Mutating a minibinder against a DUF2255 family protein

The target is a DUF2255 family protein from Actinoplanes, possibly a single domain of it.

Target sequence: MASLLAYLRDTDTVLIEAGHHRTPIWAVEADGAGYIRSSHGTASAWYRRVSAEGRLSFVTPDGPVPVTVSLVEDDATRDAVDRAYEAKYGDQPRFLPLLVGPPARATTMRVVPVSPAGLVPPADGSR

The binder is a helical minibinder of 82 residues.

Starting sequence: MLTKKEKLEITNEIFDYLEEKAKRDGIEAGIKLLRELAKIAFKYFGVTDAESDEEVAFMLYKLLQELTDEQLEEVYQKAKNN

The predicted pose of the binder on its target:
């Protein structure tokens, strides 16, 4: 989580993969959690794939980072995520409105790394 | 080698050429050029989604800043020559 969160904070444009499609998107950290939005709202093909699958992978220089996604519906979290986008992209006024406008705000999703390490030590076979 | 600021400046020039194309030859011609430039940039990142013109413009603007110097020059020359 911490290394993904640093990556999301420090990287302007991130690439994701879902359903064998690769898409540039914009992500933030807010209050210790990672978030993404669809700048074009729910009509985007990538958003629909990710919503249906509940998962995506970030394509990073150090390899893929698979995450689960869940829709954020409460306004308090959406407001905090608005502020994170404003803080990260506020000096880019040409494009910031696409990240904080109502269509994008409605698509706010929390991303949480899948724990591959918990699956790997299986040699352990127990919980 | 181009700095981050220089890539942003070239990106802005590319979008100025897109705006000039639309003014000179009409909005459809400008959108066609936008899609042609986006196709080049998308190829370099393996981007496969095709979205609305507005979203493609946003994607292109951000991806141009991530291209290598040679890749950005290719897109720049295509924009300039249309």
């Amino acid at each position: 989580m911490a290394s993904l969160l640093a990556y999301l904070r420090d990287t302007d444009t991130v690439l994701i993969e879902a359903g064998h499609h690769r898409t540039p998107i914009w992500a933030v950290e807010a209050d210790g959690a990672g978030y993404i939005r669809s700048s074009h709202g729910t009509a985007s093909a990538w958003y629909r794939r990710v919503s249906a699958e509940g998962r995506l992978s970030f394509v990073t220089p150090d390899g893929p980072v698979p995450v689960t996604v869940s829709l954020v519906e409460d306004d308090a979290t959406r407001d905090a995520v608005d502020r994170a986008y404003e803080a990260k992209y506020g000096d880019q006024p040409r494009f910031l409105p696409l990240l904080v406008g109502p269509p994008a705000r409605a698509t706010t999703m929390r991303v949480v790394p899948v724990s591959p390490a918990g699956l790997v030590p299986p040699a352990d076979g127990s919980r | 080698m181009l700095t981050k600021k220089e890539k942003l400046e070239i990106t802005n020039e590319i979008f100025d050429y897109l705006e000039e194309k639309a003014k000179r030859d009409g909005i459809e011609a400008g959108i066609k050029l936008l899609r042609e430039l986006a196709k080049i940039a998308f190829k370099y990142f393996g981007v496969t989604d095709a979205e609305s013109d507005e979203e493609v413009a946003f994607m292109l603007y951000k991806l141009l800043q991530e291209l290598t110097d040679e890749q950005l020059e290719e897109v720049y020359q295509k924009a300039k020559n249309n």

The site spans the target's strand residues His21 to Ile25, a helix bearing Ala45, Trp46 and Arg49, and loops carrying Trp26, His40, Arg94 and Phe95. The starting binder meets it mainly through helix 3 and the loop before it. All structures here, and all verdicts on binding, are computed rather than measured. Each step mutates the running best, initially the starting design.

Step 1. In silico, Thr48 to Asp, in the binder's loop, should lower affinity for the target. Asp keeps the hydrogen bond to target His21 and the backbone pairing with Arg22, but loses Thr's further bond to the Arg22 backbone. Binder Asp49 also lets go of target Thr23 and Arg49, suggesting that the new charge unsettles the loop. Thr48 stays.

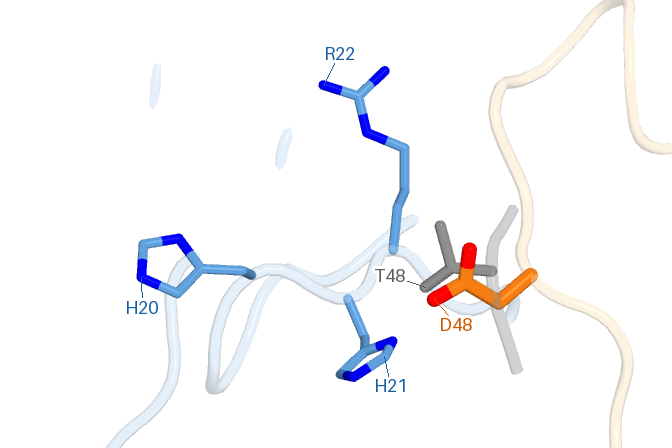
Thr48 to Asp beside target His20, His21 and Arg22, with the old side chain gray, the new one orange and target residues blue. Here and below, any dashes link polar atoms that lie close in one sampled model; a bond that most other predictions lack is treated as absent in the text.

Step 2. The predicted affinity of the Glu51 to Trp variant, set against the running best, comes out far behind. This loop Glu packs against target Ser44 and Ala45 and hydrogen bonds to the Ala45 backbone. Trp lies against Thr23 and Trp46 instead, and its bulk apparently cannot replace that polar anchor. Glu51 stays.

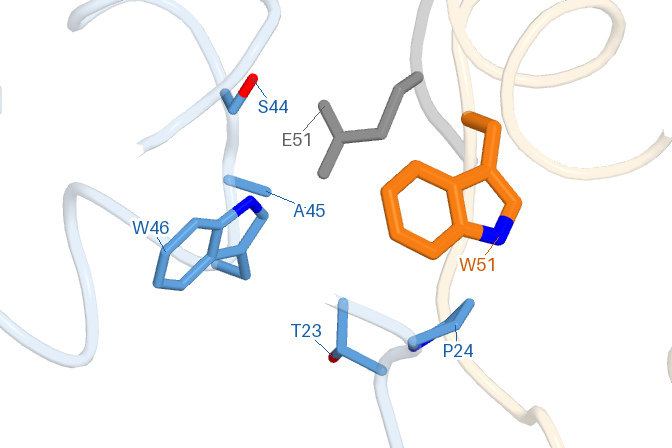
Glu51 to Trp with target Thr23, Ser44, Ala45 and Trp46.

Step 3. Predicted annotation for Phe15 to His, in binder helix 1: affinity-reducing. Phe only grazes target Arg94, and the smaller, more polar His has no lasting contact. So small a change in contacts does little to explain the result. The mutation is dropped.

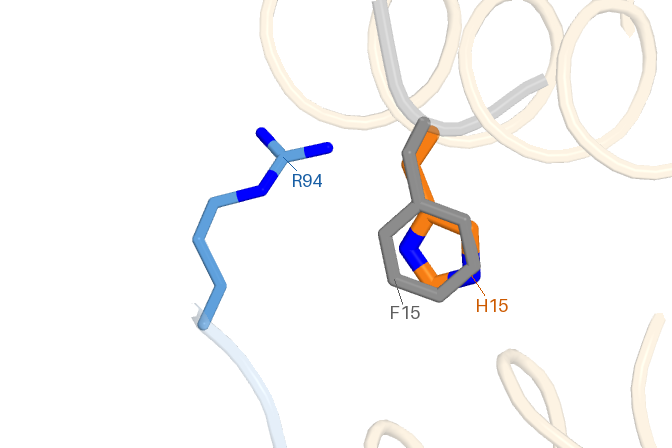
Phe15 to His near target Arg94.

Step 4. In silico, Met59 to Arg, in helix 3, should lower affinity. Both side chains rest on target Pro24, while binder Asp49 loses its packing on Thr23. A charged group probably sits poorly beside the nonpolar proline ring. Met59 stays.

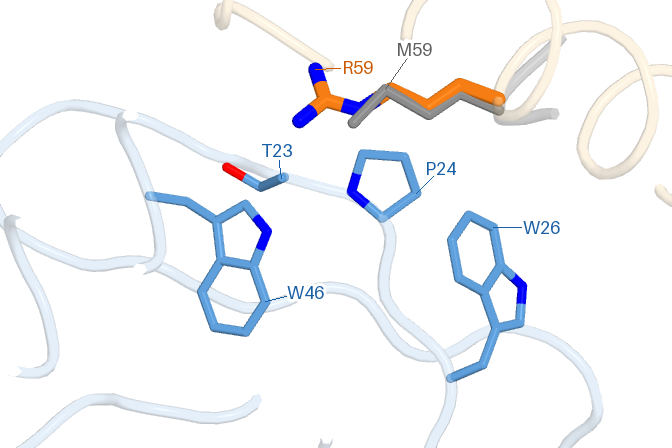
Met59 to Arg with target Thr23, Pro24 and Trp26.

Step 5. With Gly46 to Gln in the loop and Met59 to Leu in helix 3, predicted affinity comes out far behind the running best. Beforehand, Gly46 brushes target Arg22 and Met59 packs on Pro24. The variant cannot be placed on the target with confidence, so there are no new contacts to read, and this step cannot divide the blame. Neither mutation is kept.

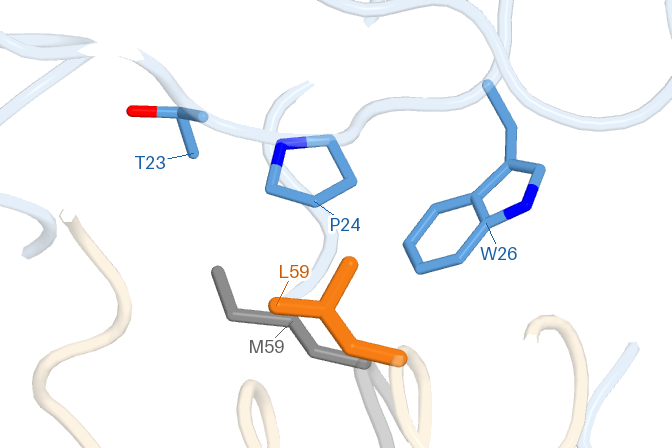
Met59 to Leu, one of the paired mutations, with target Thr23, Pro24 and Trp26.

Step 6. Predicted annotation for Glu51 to Gln: affinity-reducing. Although nearly the same shape as Glu, Gln holds neither the packing on target Ser44 and Ala45 nor the backbone hydrogen bond. Ala45 begins a helix, where exposed backbone NH groups favor a negative partner, which could explain why both neutral replacements fall behind. Glu51 stays.

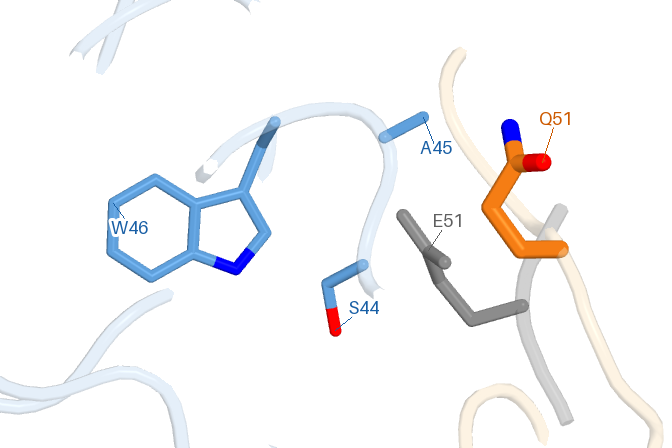
Glu51 to Gln with target Ser44, Ala45 and Trp46.

Step 7. In silico, Val47 to Gly in the loop, with Ala57 to Gln in helix 3, should lower affinity sharply. Val packs on target Pro24, whereas Gly only skims Leu15 and Arg22. Position 57 has no stable target contact either way. Binder Asp49 loses target Thr23 and Arg49, though binder Phe45 and Glu66 reach Thr13. A looser loop is plausible, but neither mutation is tested alone. Both are dropped.

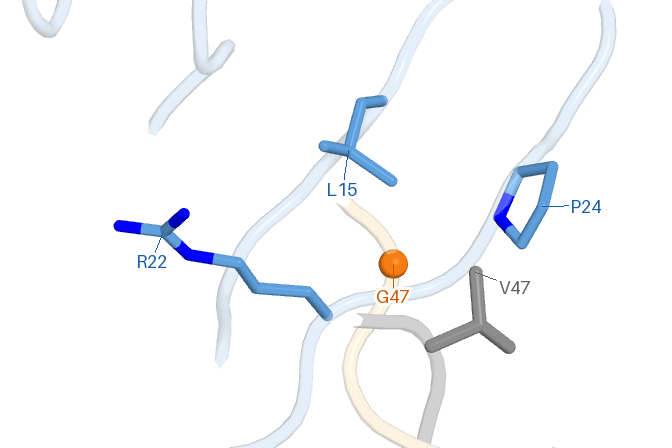
Val47 to Gly, one of the paired mutations, with target Leu15, Arg22 and Pro24.

Step 8. The modelled affinity of the Glu55 to Ala variant comes out behind the running best. Ala still touches target His40 from helix 3, but cannot make Glu's hydrogen bond to Ser44, the likely cost. Glu55 stays.

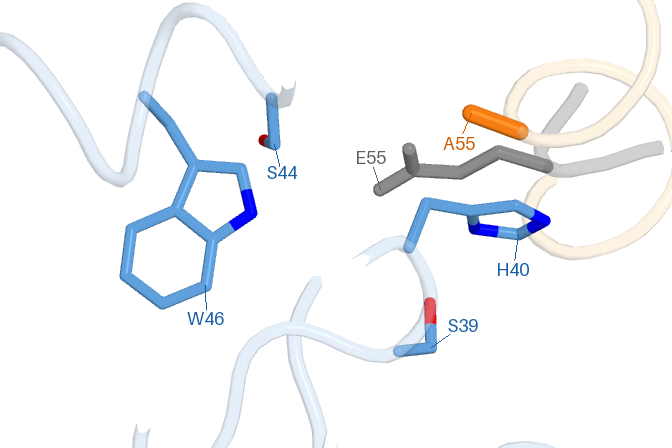
Glu55 to Ala with target Ser39, His40 and Ser44.

Step 9. Predicted annotation for Phe58 to Leu, in helix 3: affinity-enhancing. Phe lies against target Trp26, Ser39, Phe95 and Leu98, while the smaller Leu touches His40 and Phe95. In helix 1, binder Lys4 gains a salt bridge to target Asp12, and Leu8 packs on Asp91 and Gln92. Binder Lys62 gives up its own bridge to Asp12, and Thr48 its backbone pairing with Arg22. The benefit may come from the binder settling differently. This becomes the running best.

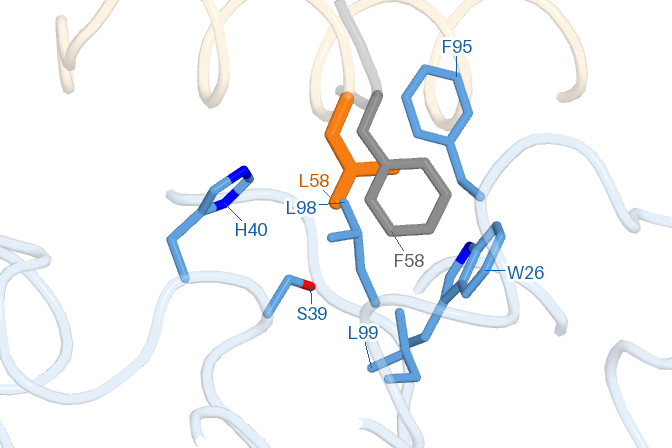
Phe58 to Leu among target Trp26, Ser39, His40, Phe95 and Leu98.

Step 10. In silico, Leu58 to Arg should lower affinity. Arg hydrogen bonds to target His40 and the Ser39 backbone and packs on Phe95 and Leu98, while binder Lys62 loses its bond to the Pro24 backbone. The new bonds probably do not repay the cost of putting a charge in a largely nonpolar patch. Leu58 stays.

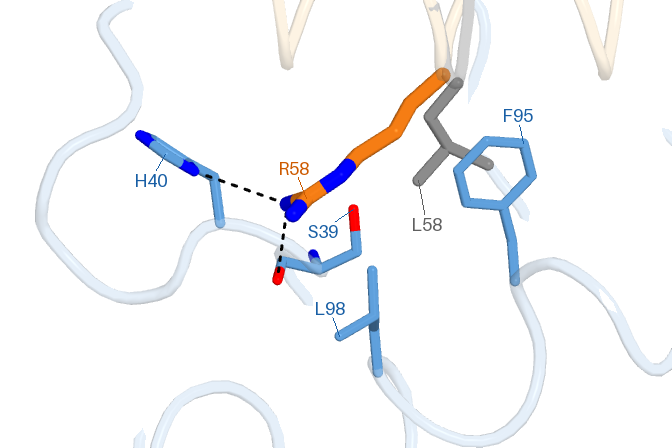
Leu58 to Arg with target Ser39, His40, Phe95 and Leu98.

Step 11. The predicted affinity of the Phe15 to Ala variant comes out behind. In the running best, Phe15 now lies against target Arg94 and Phe95, and Ala retains only Arg94. Binder Asn12 loses its hydrogen bonds to Arg94 and Leu8 leaves Asp91, though Lys4 gains a bridge to Asp91. Taken with the His result, this suggests that a large nonpolar ring helps seat helix 1. Phe15 stays.

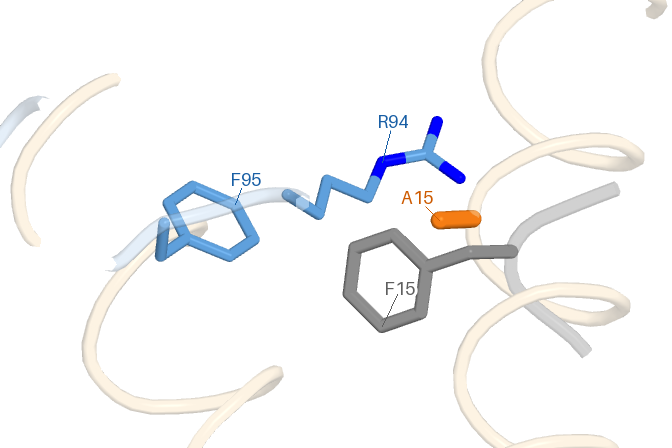
Phe15 to Ala with target Arg94 and Phe95.

Step 12. Predicted annotation for Glu55 to Gly: affinity-reducing. Packing on target His40 and Ser44 disappears, along with the Ser44 hydrogen bond, and binder Lys62 loses its bond to the Pro24 backbone. As with Ala, the missing polar reach probably matters, and Gly may also weaken the helix. Glu55 stays.

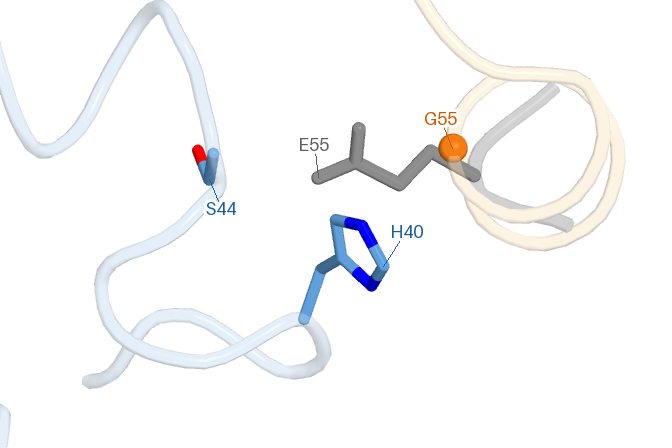
Glu55 to Gly with target His40 and Ser44.

Step 13. In silico, Met59 to Leu, now on its own, should lower affinity sharply. Leu still packs on target Pro24. Binder Glu55 loses its packing on Ser44, and Thr48 gains a hydrogen bond to His21. These shifts do not explain so large a drop; perhaps branched Leu fits where flexible Met does only with strain. This mutation could account for much of the loss in step 5. Met59 stays.

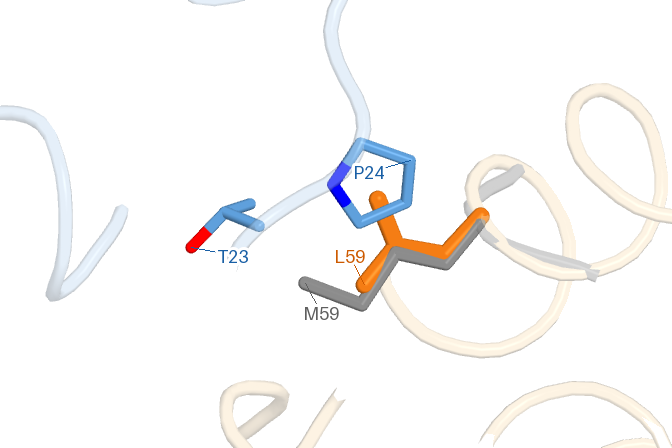
Met59 to Leu with target Thr23 and Pro24.

Step 14. The predicted affinity of the Ala50 to Asp variant comes out ahead of the running best. Ala makes no lasting contact from the loop, whereas Asp takes over the salt bridge to target Arg49 from binder Asp49. Binder Thr48 regains its backbone pairing with target Arg22 and packs on His21, and Phe45 gains a backbone hydrogen bond to Arg22. Supplying the charge from position 50 may let the loop lie better along the strand. Asp50 joins Leu58 in the running best.

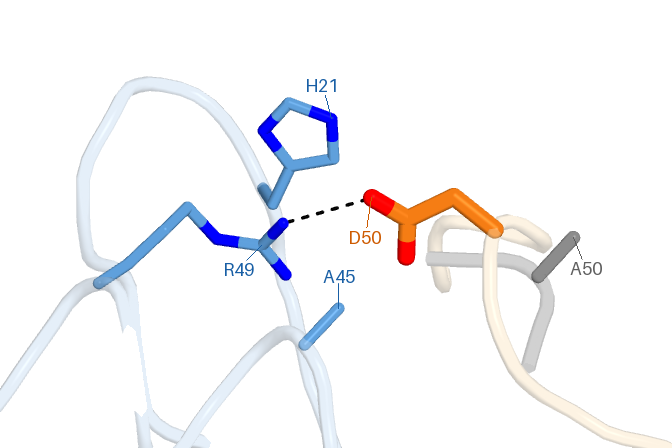
Ala50 to Asp with target His21, Ala45 and Arg49.

Step 15. Predicted annotation for Leu8 to Lys, in helix 1: affinity-neutral. Lys preserves the packing on target Asp91 and Gln92, and adds a salt bridge and a hydrogen bond to Asp91. These may merely replace favorable interactions with water. The running best keeps Leu8.

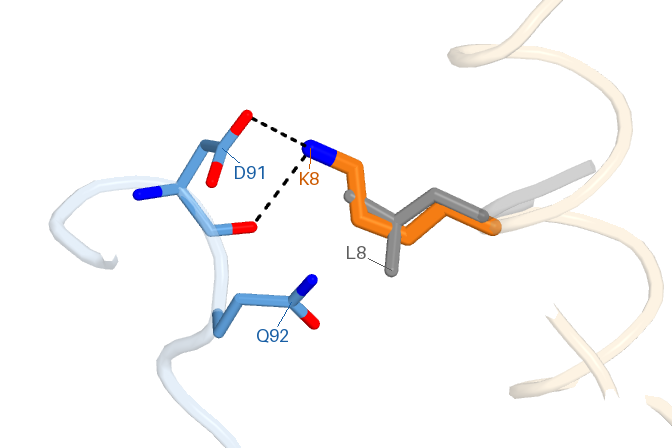
Leu8 to Lys with target Asp91 and Gln92.

Step 16. In silico, Leu58 to Phe with Lys62 to Met, both in helix 3, should raise affinity. The restored Phe leaves target His40 and packs on Trp26, Ser39, Phe95 and Leu99. Met keeps Lys's packing on Thr13, Ile25 and Trp26, trades a hydrogen bond to the Pro24 backbone for packing on Pro24, and bonds to Thr13 through its backbone. Binder Tyr61 and Glu66 gain hydrogen bonds to target Gln92 and Thr13, respectively. An uncharged side chain plausibly suits this nonpolar surface, but the mutations arrive together and share the credit. Both enter the running best.

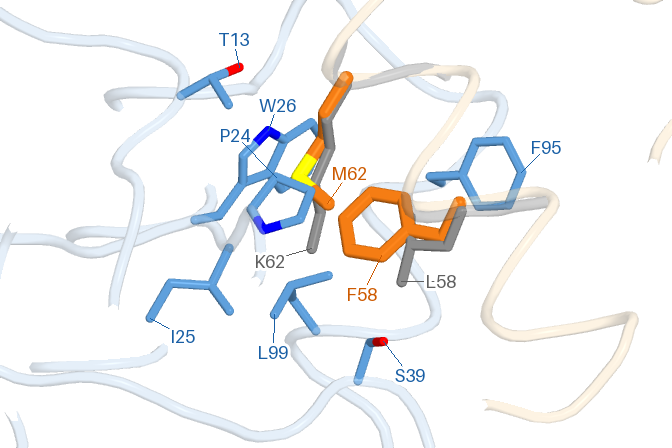
Leu58 to Phe and Lys62 to Met with target Thr13, Pro24, Ile25, Trp26, Phe95 and Leu99.

Step 17. With Lys4 to Phe in helix 1 and Asp50 to Phe in the loop, modelled affinity comes out behind. Phe4 merely rests on target Asp12, where Lys forms a salt bridge, and Phe50 loses the Arg49 bridge without finding another partner. The backbone bonds from binder Phe45 and Thr48 to target Arg22 also go. Either lost charge pair could be responsible. Both mutations are dropped.

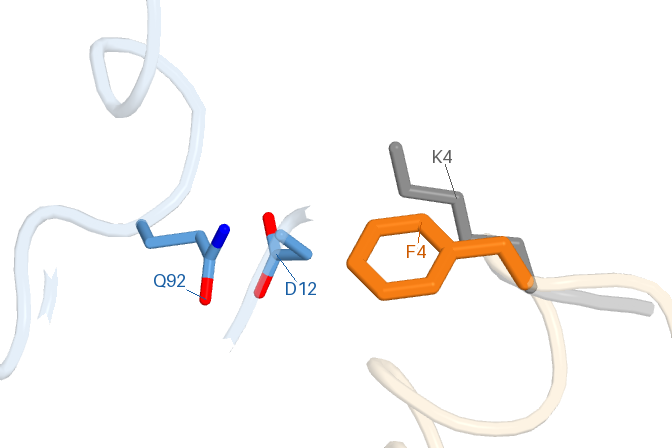
Lys4 to Phe, one of the paired mutations, with target Asp12 and Gln92.

Step 18. Predicted annotation for Val47 to Tyr: affinity-reducing. Tyr keeps the packing on target Pro24 and extends to Arg22, but binder Phe45 and Thr48 lose their hydrogen bonds to Arg22. The larger ring seems to push the loop off the strand. Val47 stays.

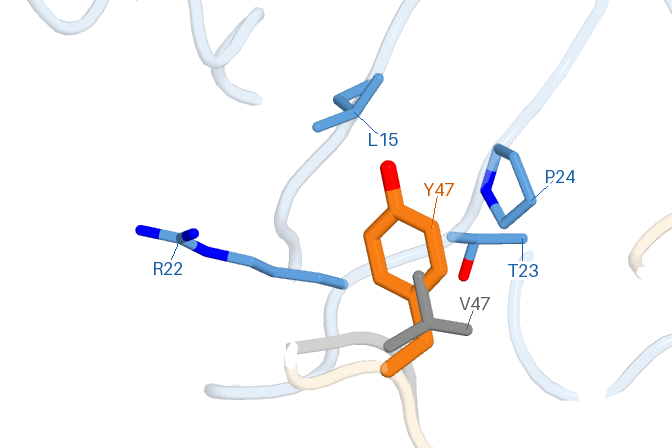
Val47 to Tyr with target Leu15, Arg22, Thr23 and Pro24.

The overall best is the design from step 16. Since position 58 returns to Phe, it differs from the start only by Ala50 to Asp and Lys62 to Met. It is predicted to bind far better than the starting design, with a confidently modelled interface.

Final sequence: MLTKKEKLEITNEIFDYLEEKAKRDGIEAGIKLLRELAKIAFKYFGVTDDESDEEVAFMLYMLLQELTDEQLEEVYQKAKNN

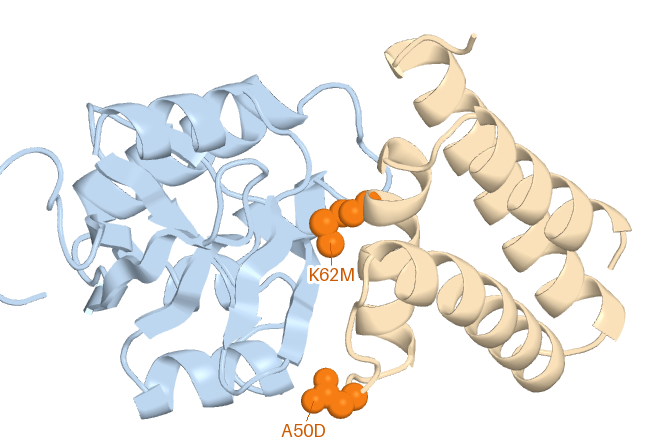
The final complex, with the target pale blue, the binder pale orange and the side chains that differ from the start as orange spheres.

The predictions favor a nonpolar center on binder helix 3. Met59 rests on target Pro24, and Met62 covers Thr13 and Pro24 to Trp26. Position 58 wants a hydrophobic side chain against target Phe95: Leu is preferred to Phe alongside Lys62, while the best design pairs Phe with Met62.

Around that center, they favor a compact Val47 and a Thr48 that let the binder's loop hydrogen bond along target Arg22. They also favor acidic side chains: Asp50 for target Arg49, Glu51 for the backbone of Ala45 and Trp46, and Glu55 for Ser44. On helix 1, they favor Phe15 against target Arg94 and Phe95. Binder Lys4 pairs with target Asp12, though it is never tested alone, and position 8 accepts Leu or Lys.

The predictions argue against Arg at binder position 58 or 59, Leu at 59, a bulky ring at 47, Asp at 48, and removing the acid at 51 or 55. Added contacts alone are a poor guide, since Arg58, Lys8 and Tyr47 each make new ones without a predicted gain in affinity.